# Reading a Charged Edge: A Nanobody Against a Bacterial Acylphosphatase

The target is an acylphosphatase from the Patescibacteria group, a member of a family of small enzymes that cleave acyl phosphates.

Target sequence: MLKHINIKIYGNVQGVGFRQAIKAKADSLNITGYTRNIPNGSVYVESEGEEGNLNKLVEWCNDGPETAEVDSVKVEDGQIKEFDDFKAL

The binder is a nanobody, numbered sequentially along its chain.

Starting binder sequence: QVQLQESGGGLVQAGGSLRLSCTVSGRDFRSGPVGWFRQAAGKGREFVAAMYWIVDLKYHTDSVKGRFTISKDSAKNTMYLQMNSLKPEDTAVYYCAHIVNVRGRTEPSGVDNWGQGTQVTVSS

The two are predicted to dock like this:
Amino acid sequence: MLKHINIKIYGNVQGVGFRQAIKAKADSLNITGYTRNIPNGSVYVESEGEEGNLNKLVEWCNDGPETAEVDSVKVEDGQIKEFDDFKAL
Amino acid sequence: QVQLQESGGGLVQAGGSLRLSCTVSGRDFRSGPVGWFRQAAGKGREFVAAMYWIVDLKYHTDSVKGRFTISKDSAKNTMYLQMNSLKPEDTAVYYCAHIVNVRGRTEPSGVDNWGQGTQVTVSS
């Protein structure tokens, strides 16, 4: 069943390759959506896919790439938007 | 600002079962994990289990894997700890916890608010 979640990642998470790492992970899990930096210093993700794979994406975001320092990961439900691919914006 | 209330503790014989409940309220409590810590007499608080509300991502400490199961009822804003095959070593005050720092989710320092605790006593 297709599910949509929004993920907000806080910490030292911008300028460390996080968005490209998220895209690589999302592609490997057949997750569509996008990721972008937010002016407050956080990284934002909208992601759609199979629930088990979304769980894996959230688990991975708790650690992030080696260059990042993740402090918190917040998750919210969202409406299905039917993204075609995953983009790092 | 997240508030937590535990219930369900009590006295039980070894091998028995209990289910703890934690009702959660406050602003944005669903966006991060809630979990359980326990404190035996004379010891610090130790991590037991946690899970997220929105995704089915669960963690259990090794000593309770296979015996304890964390679960949720989102309609009731309640998280449960089902404790089976209880041992005297499980005797402790059990605390519900709102976890805010994911690098420290198994440490008390990663928690920003606690419940008041519920006593679990396992007799031999």

The site poses a problem of mixed chemistry. One target strand, Glu69 to Asp77, carries four acids (Glu69, Asp71, Glu76 and Asp77) along with three valines (Val70, Val73 and Val75) and one lysine, Lys74. Elsewhere at the site, helical residues offer Asn55, Val58, Glu59 and Asn62, and further strand residues include Lys3 and Ile5. A binder must therefore satisfy charge and cover greasy patches at once.

Every structure and every change in binding described here was computed; nothing was measured. A mutant became the new parent sequence only when it was predicted to bind better.

## Val100Pro

Val100, in CDR3 of the binder, made only slight contact with target residues Asp71 and Ser72. Val100Pro, compared with the parent sequence, was predicted to leave affinity about the same. In the model, Pro100 packed against Ser72 and its backbone hydrogen-bonded to that of Val73, while Val102 lost its packing on Asn62 and Val70. Gains and losses may have offset each other. The parent sequence stayed as it was.

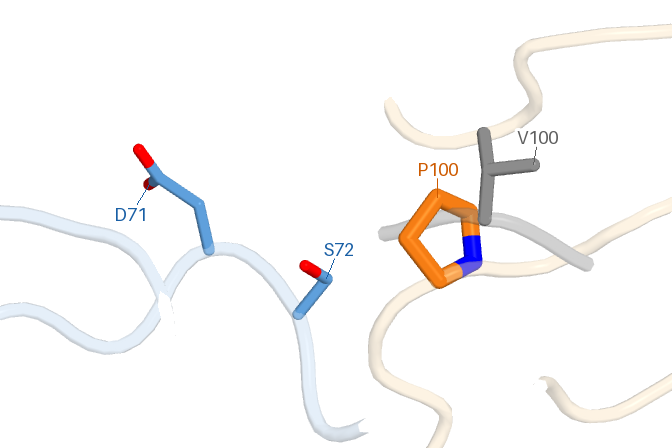
Val100Pro in close-up, with the old side chain in gray, the new one in orange, and target residues Asp71 and Ser72 in blue. In every panel, a dashed line is a polar contact in that particular model; some don't hold up in repeat predictions, and the text doesn't count them.

## Tyr52Arg

Tyr52, in CDR2, hydrogen-bonded to target Asn62 and packed against target Val75. The Tyr52Arg form of the binder was predicted to grip the target far more tightly, and it became the new parent sequence. Arg52 packed on Val58, and its side chain hydrogen-bonded to the backbone of Val73. A likely reason is charge: a positive side chain suits a surface rich in acids.

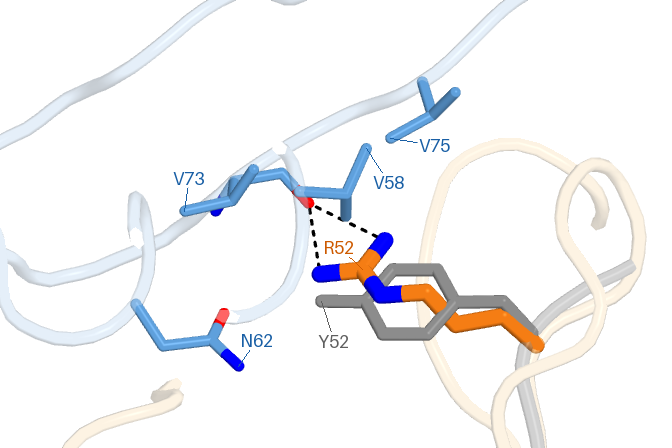
Tyr52Arg in close-up, with target residues Val58, Asn62, Val73 and Val75.

## Val100Pro with Glu107Gln

The proline replacement was next made in the Arg52 background, together with Glu107Gln, also in CDR3. Val100 still only grazed Asp71 and Ser72, and Glu107 had no steady contact with the target. As read here, the pair was a predicted non-event for binding. Pro100 kept the same light contact and Gln107 made none, so there was probably little at either position for the replacements to disturb.

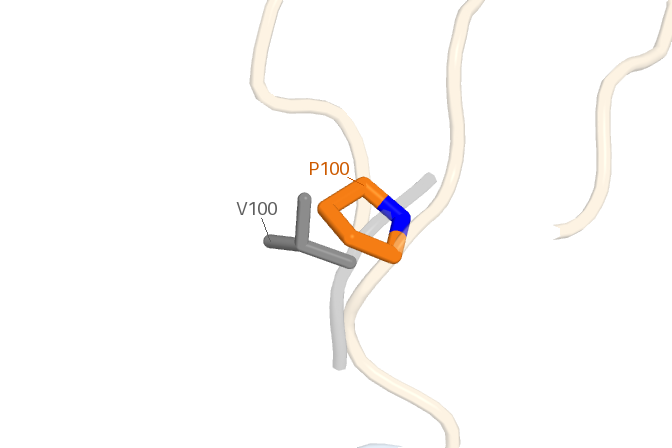
Val100Pro, from the mutant that also carried Glu107Gln; no target residue is close enough to be drawn.

## Ile54Ser

Ile54, in CDR2, packed against target residues Val75, Glu76 and Asp77, while its backbone hydrogen-bonded to Lys3. It was Ile54Ser whose predicted consequences came next: binding worsened by a large margin. The model gave no reliable placement for the mutant, so its contacts cannot be described. Serine is smaller and more polar than isoleucine, and probably could not replace its greasy packing.

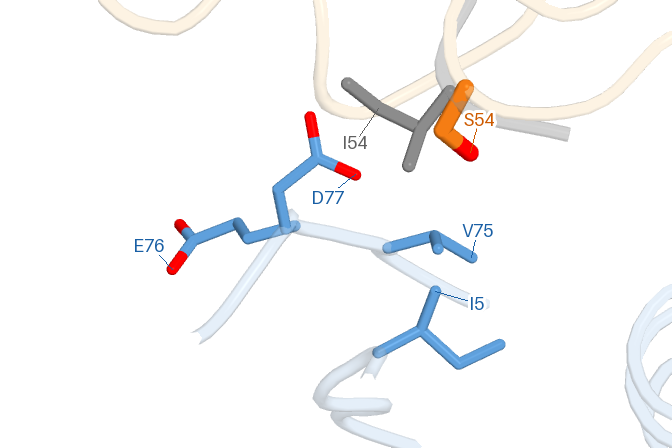
Ile54Ser laid onto the parent pose, with target residues Ile5, Val75, Glu76 and Asp77.

## Pro108Val

Pro108, in CDR3, had no steady contact with the target. In brief, Pro108Val looked neutral for predicted binding. Val108 made no steady contact either, which fits a position lying outside the interface.

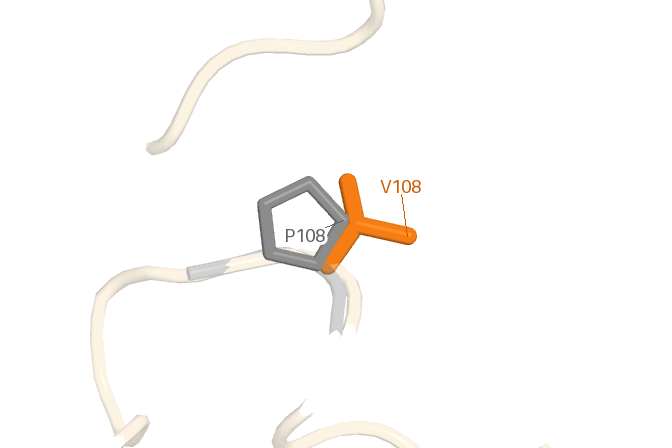
Pro108Val in close-up, where no target residue is close enough to be drawn.

## Arg52Met with Ile54Phe

This mutant altered two nearby CDR2 residues. Arg52 packed on target Val58 and hydrogen-bonded to the backbone of Val73; Ile54 covered Val75, Glu76 and Asp77. The double replacement, compared with the parent sequence, was predicted to reduce affinity severely. No dependable pose emerged. Methionine lacks arginine's charge and phenylalanine is bulkier than isoleucine, but the two effects cannot be separated.

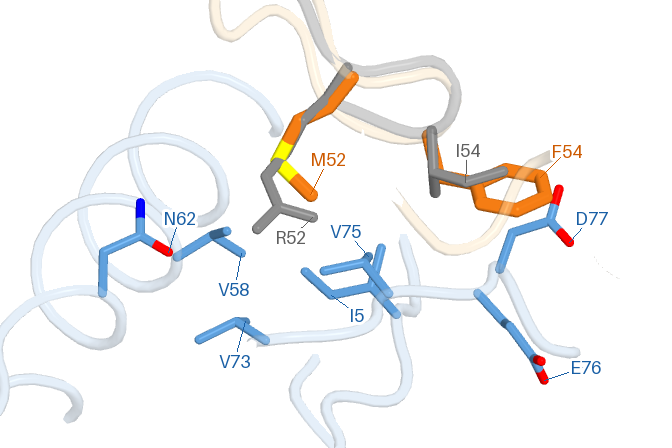
Arg52Met with Ile54Phe, with target residues Ile5, Val58, Asn62, Val73, Val75, Glu76 and Asp77.

## Arg30His with Val100Phe

Arg30, in CDR1, lightly touched target Val75, and Val100 lightly touched Asp71 and Ser72. The form carrying both Arg30His and Val100Phe was predicted to grip the target less tightly. The new side chains made the same faint contacts as the old ones, so the contacts do not explain the loss, nor show which replacement caused it.

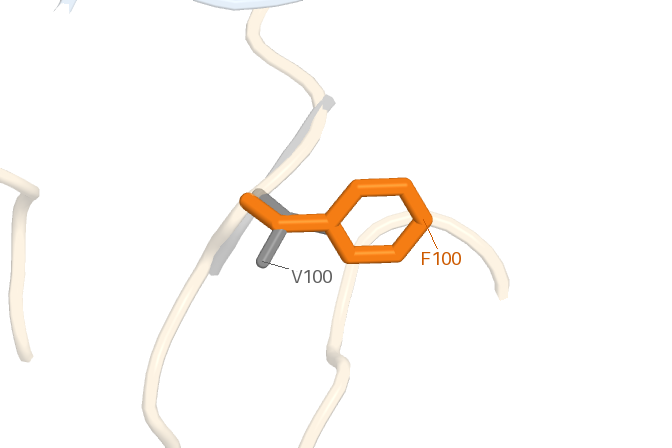
Val100Phe, from the mutant that also carried Arg30His; no target residue is close enough to be drawn.

## Ile54Ala with Asp56Asn

Ile54 packed on Val75, Glu76 and Asp77, and the backbone of Asp56 hydrogen-bonded to target Asn55. As read here, replacing both was a large predicted loss for binding. Ala54 kept the backbone bond to Lys3 but no longer packed on Asp77, and Asn56 only brushed Glu51 and Asn55. Elsewhere, Val55 lost its packing on Val58, and Leu57 its packing on Glu59. Alanine's smaller size probably left less greasy cover, though Asp56Asn may have contributed.

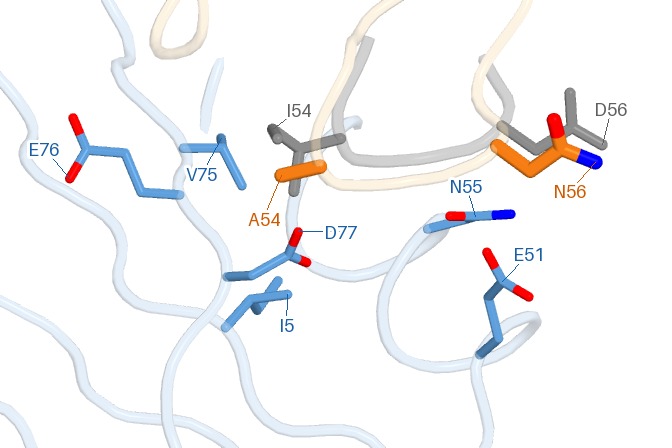
Ile54Ala with Asp56Asn, with target residues Ile5, Glu51, Asn55, Val75, Glu76 and Asp77.

## Asp56Val with Leu57Arg

In the parent sequence, the backbone of Asp56 held target Asn55, and Leu57 packed against Asn55, Val58 and Glu59. It was Asp56Val with Leu57Arg whose predicted effect was tested here: binding worsened greatly. The model settled on no trustworthy arrangement. Exchanging a greasy leucine for a charged arginine probably cost packing on Val58, but the share owed to Asp56Val is unknown.

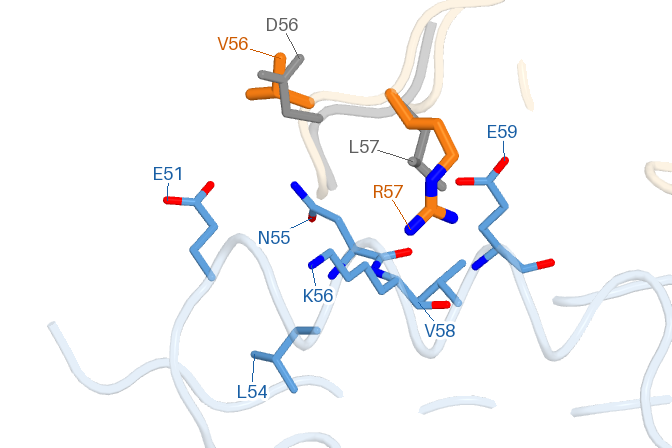
Asp56Val with Leu57Arg laid onto the parent pose, with target residues Glu51, Leu54, Asn55, Lys56, Val58 and Glu59.

## Val100Ile

Val100 again offered only its marginal contact with Asp71 and Ser72. In brief, Val100Ile seemed to leave predicted binding about the same. Ile100 touched the same two residues just as lightly, as might be expected from so similar a side chain.

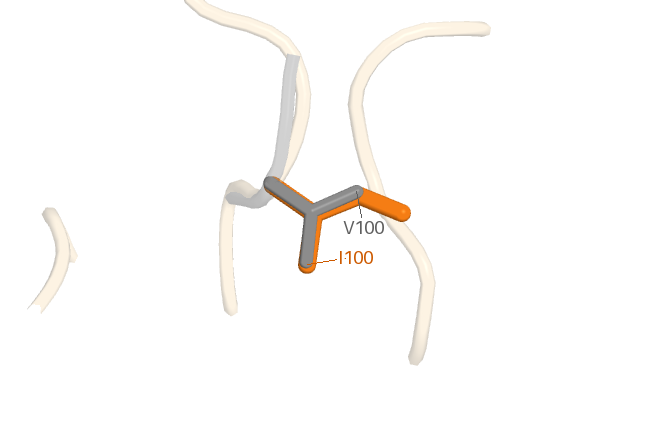
Val100Ile in close-up, where no target residue is close enough to be drawn.

## Arg52Tyr with Ile54Gly

Arg52 was returned to the tyrosine of the starting design while Ile54 became glycine. The parent residues contributed, respectively, the bond to the backbone of Val73 and the packing on Val75, Glu76 and Asp77. The pair, compared with the parent sequence, was predicted to reduce affinity drastically. No pose could be trusted. Glycine has no side chain with which to cover the valine, a probable part of the loss, although the change at position 52 was made with it.

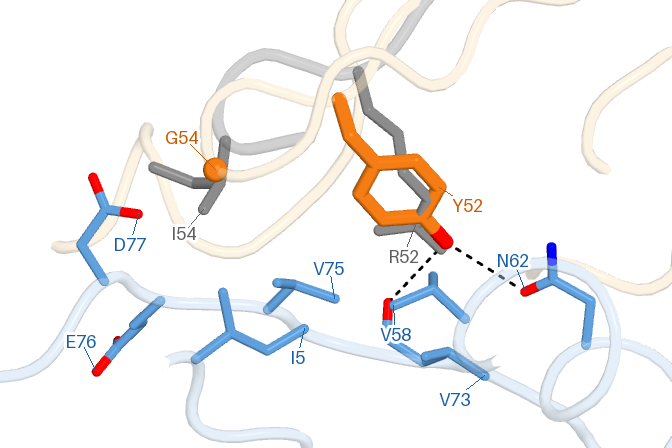
Arg52Tyr with Ile54Gly, with target residues Ile5, Val58, Asn62, Val73, Val75, Glu76 and Asp77.

## Tyr59Glu with Asn101Asp

Binder Tyr59, in CDR2, lightly touched target Glu59 and Asn62; Asn101, in CDR3, lightly touched target Asp71. The form with both replacements was predicted to grip the target about as tightly as before. Glu59 of the binder had no steady contact, and Asp101 still only skimmed Asp71. Both replacements added negative charge near target acids, but the contacts were probably too slight for this to matter much.

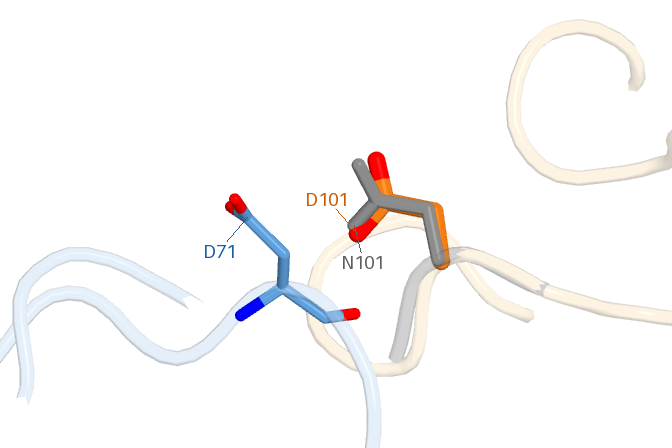
Asn101Asp, from the mutant that also carried Tyr59Glu, with target residue Asp71.

## Arg103Tyr

Arg103, in CDR3, formed a salt bridge with target Asp71, packed on Val70, and hydrogen-bonded through its side chain to the backbone of Val70. As read here, Arg103Tyr was a large predicted loss for binding. The mutant had no well-defined pose. Tyrosine carries no positive charge, so it could not have maintained the salt bridge, which is the likeliest reason.

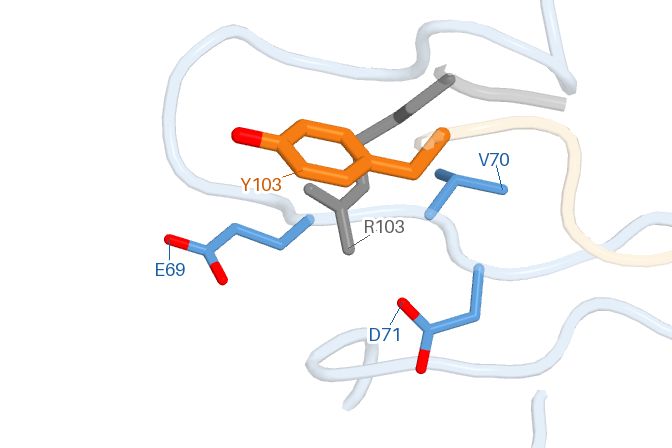
Arg103Tyr in close-up, with target residues Glu69, Val70 and Asp71.

## Ser31Ala

Ser31, in CDR1, packed on target Lys74, and its backbone hydrogen-bonded to that of Val75. It was Ser31Ala whose predicted consequences were examined here: binding worsened by a wide margin. The pose was too uncertain to interpret. Alanine lacks serine's polar hydroxyl, but the parent contacts showed no hydrogen bond from that group, so the size of the loss remains unexplained.

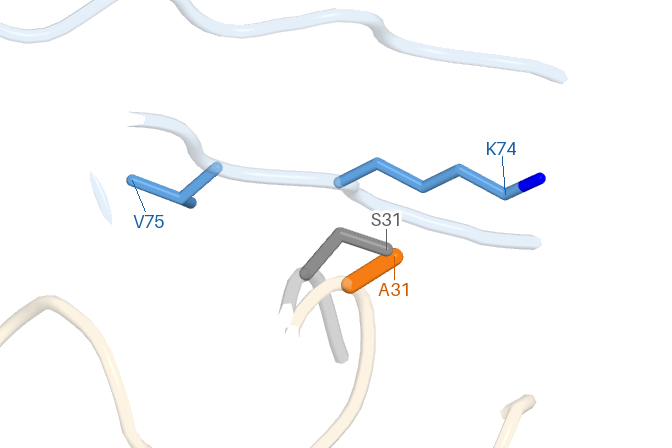
Ser31Ala laid onto the parent pose, with target residues Lys74 and Val75.

## Gly32Tyr with Val100Pro

Gly32, in CDR1, had no steady contact with the target, and Val100 had only its faint one with Asp71 and Ser72. In brief, the pair seemed to help predicted binding, a plain improvement, and both replacements were carried into the new parent sequence. Tyr32 packed on Val73 and Lys74, Pro100 lightly touched Asp71, Ser72 and Val73, and binder Asp28 gained a salt bridge with Lys74. Arg103 lost its packing on Val70. The large aromatic ring probably supplied useful cover where glycine had none, but Gly32Tyr was never tested alone.

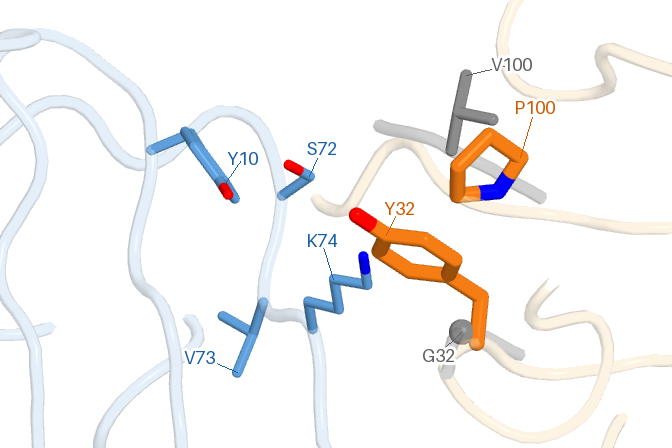
Gly32Tyr with Val100Pro, with target residues Tyr10, Ser72, Val73 and Lys74.

## Leu57Glu

Leu57 packed on target residues Asn55, Val58 and Glu59. Leu57Glu, compared with the parent sequence, was predicted to reduce affinity sharply. No firm pose was found. Glutamate is a poor match for Val58 and would probably be repelled by the target's Glu59.

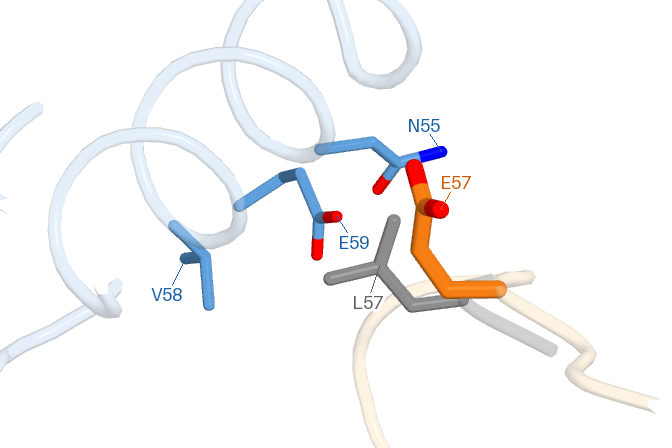
Leu57Glu laid onto the parent pose, with target residues Asn55, Val58 and Glu59.

## The Resulting Binder

The best design overall was the mutant carrying Tyr52Arg, Gly32Tyr and Val100Pro, predicted to bind far better than the starting design.

Final binder sequence: QVQLQESGGGLVQAGGSLRLSCTVSGRDFRSYPVGWFRQAAGKGREFVAAMRWIVDLKYHTDSVKGRFTISKDSAKNTMYLQMNSLKPEDTAVYYCAHIPNVRGRTEPSGVDNWGQGTQVTVSS

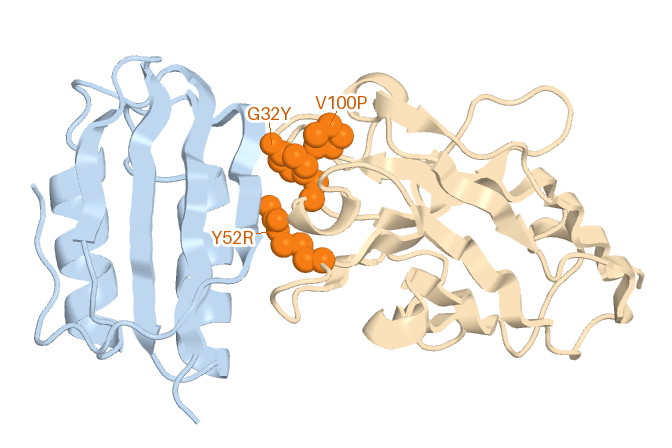
The whole final complex, with the target in pale blue, the binder in pale orange, and the side chains that differ from the start as orange spheres.

## What This Target Wants from a Binder

The predictions favor a binder that meets the target's acids with positive charge and its valines with greasy side chains. Position 52 favored arginine over tyrosine in the one clean comparison; later changes there always came with a change at 54. Position 103 favored arginine, facing Asp71.

Position 54 favored isoleucine. Serine alone was predicted to be far worse, and phenylalanine, alanine and glycine each fared far worse in company with another replacement. Position 57 favored leucine: glutamate alone was predicted to be far worse, as was arginine beside Asp56Val. Serine at 31 is best kept, even though its contacts do not fully say why. Asp56 holds Asn55 through its backbone, but its replacement was never tested alone.

An aromatic residue at position 32 looks promising against Val73 and Lys74, with the doubt that it arrived alongside Val100Pro. Position 100 tolerated proline and isoleucine, while phenylalanine appeared only in a weaker double mutant. Positions 107 and 108 seemed to matter little in the changes tried. What the predictions advise against is trimming or charging the greasy CDR2 contacts, or removing the positive charge that faces Asp71.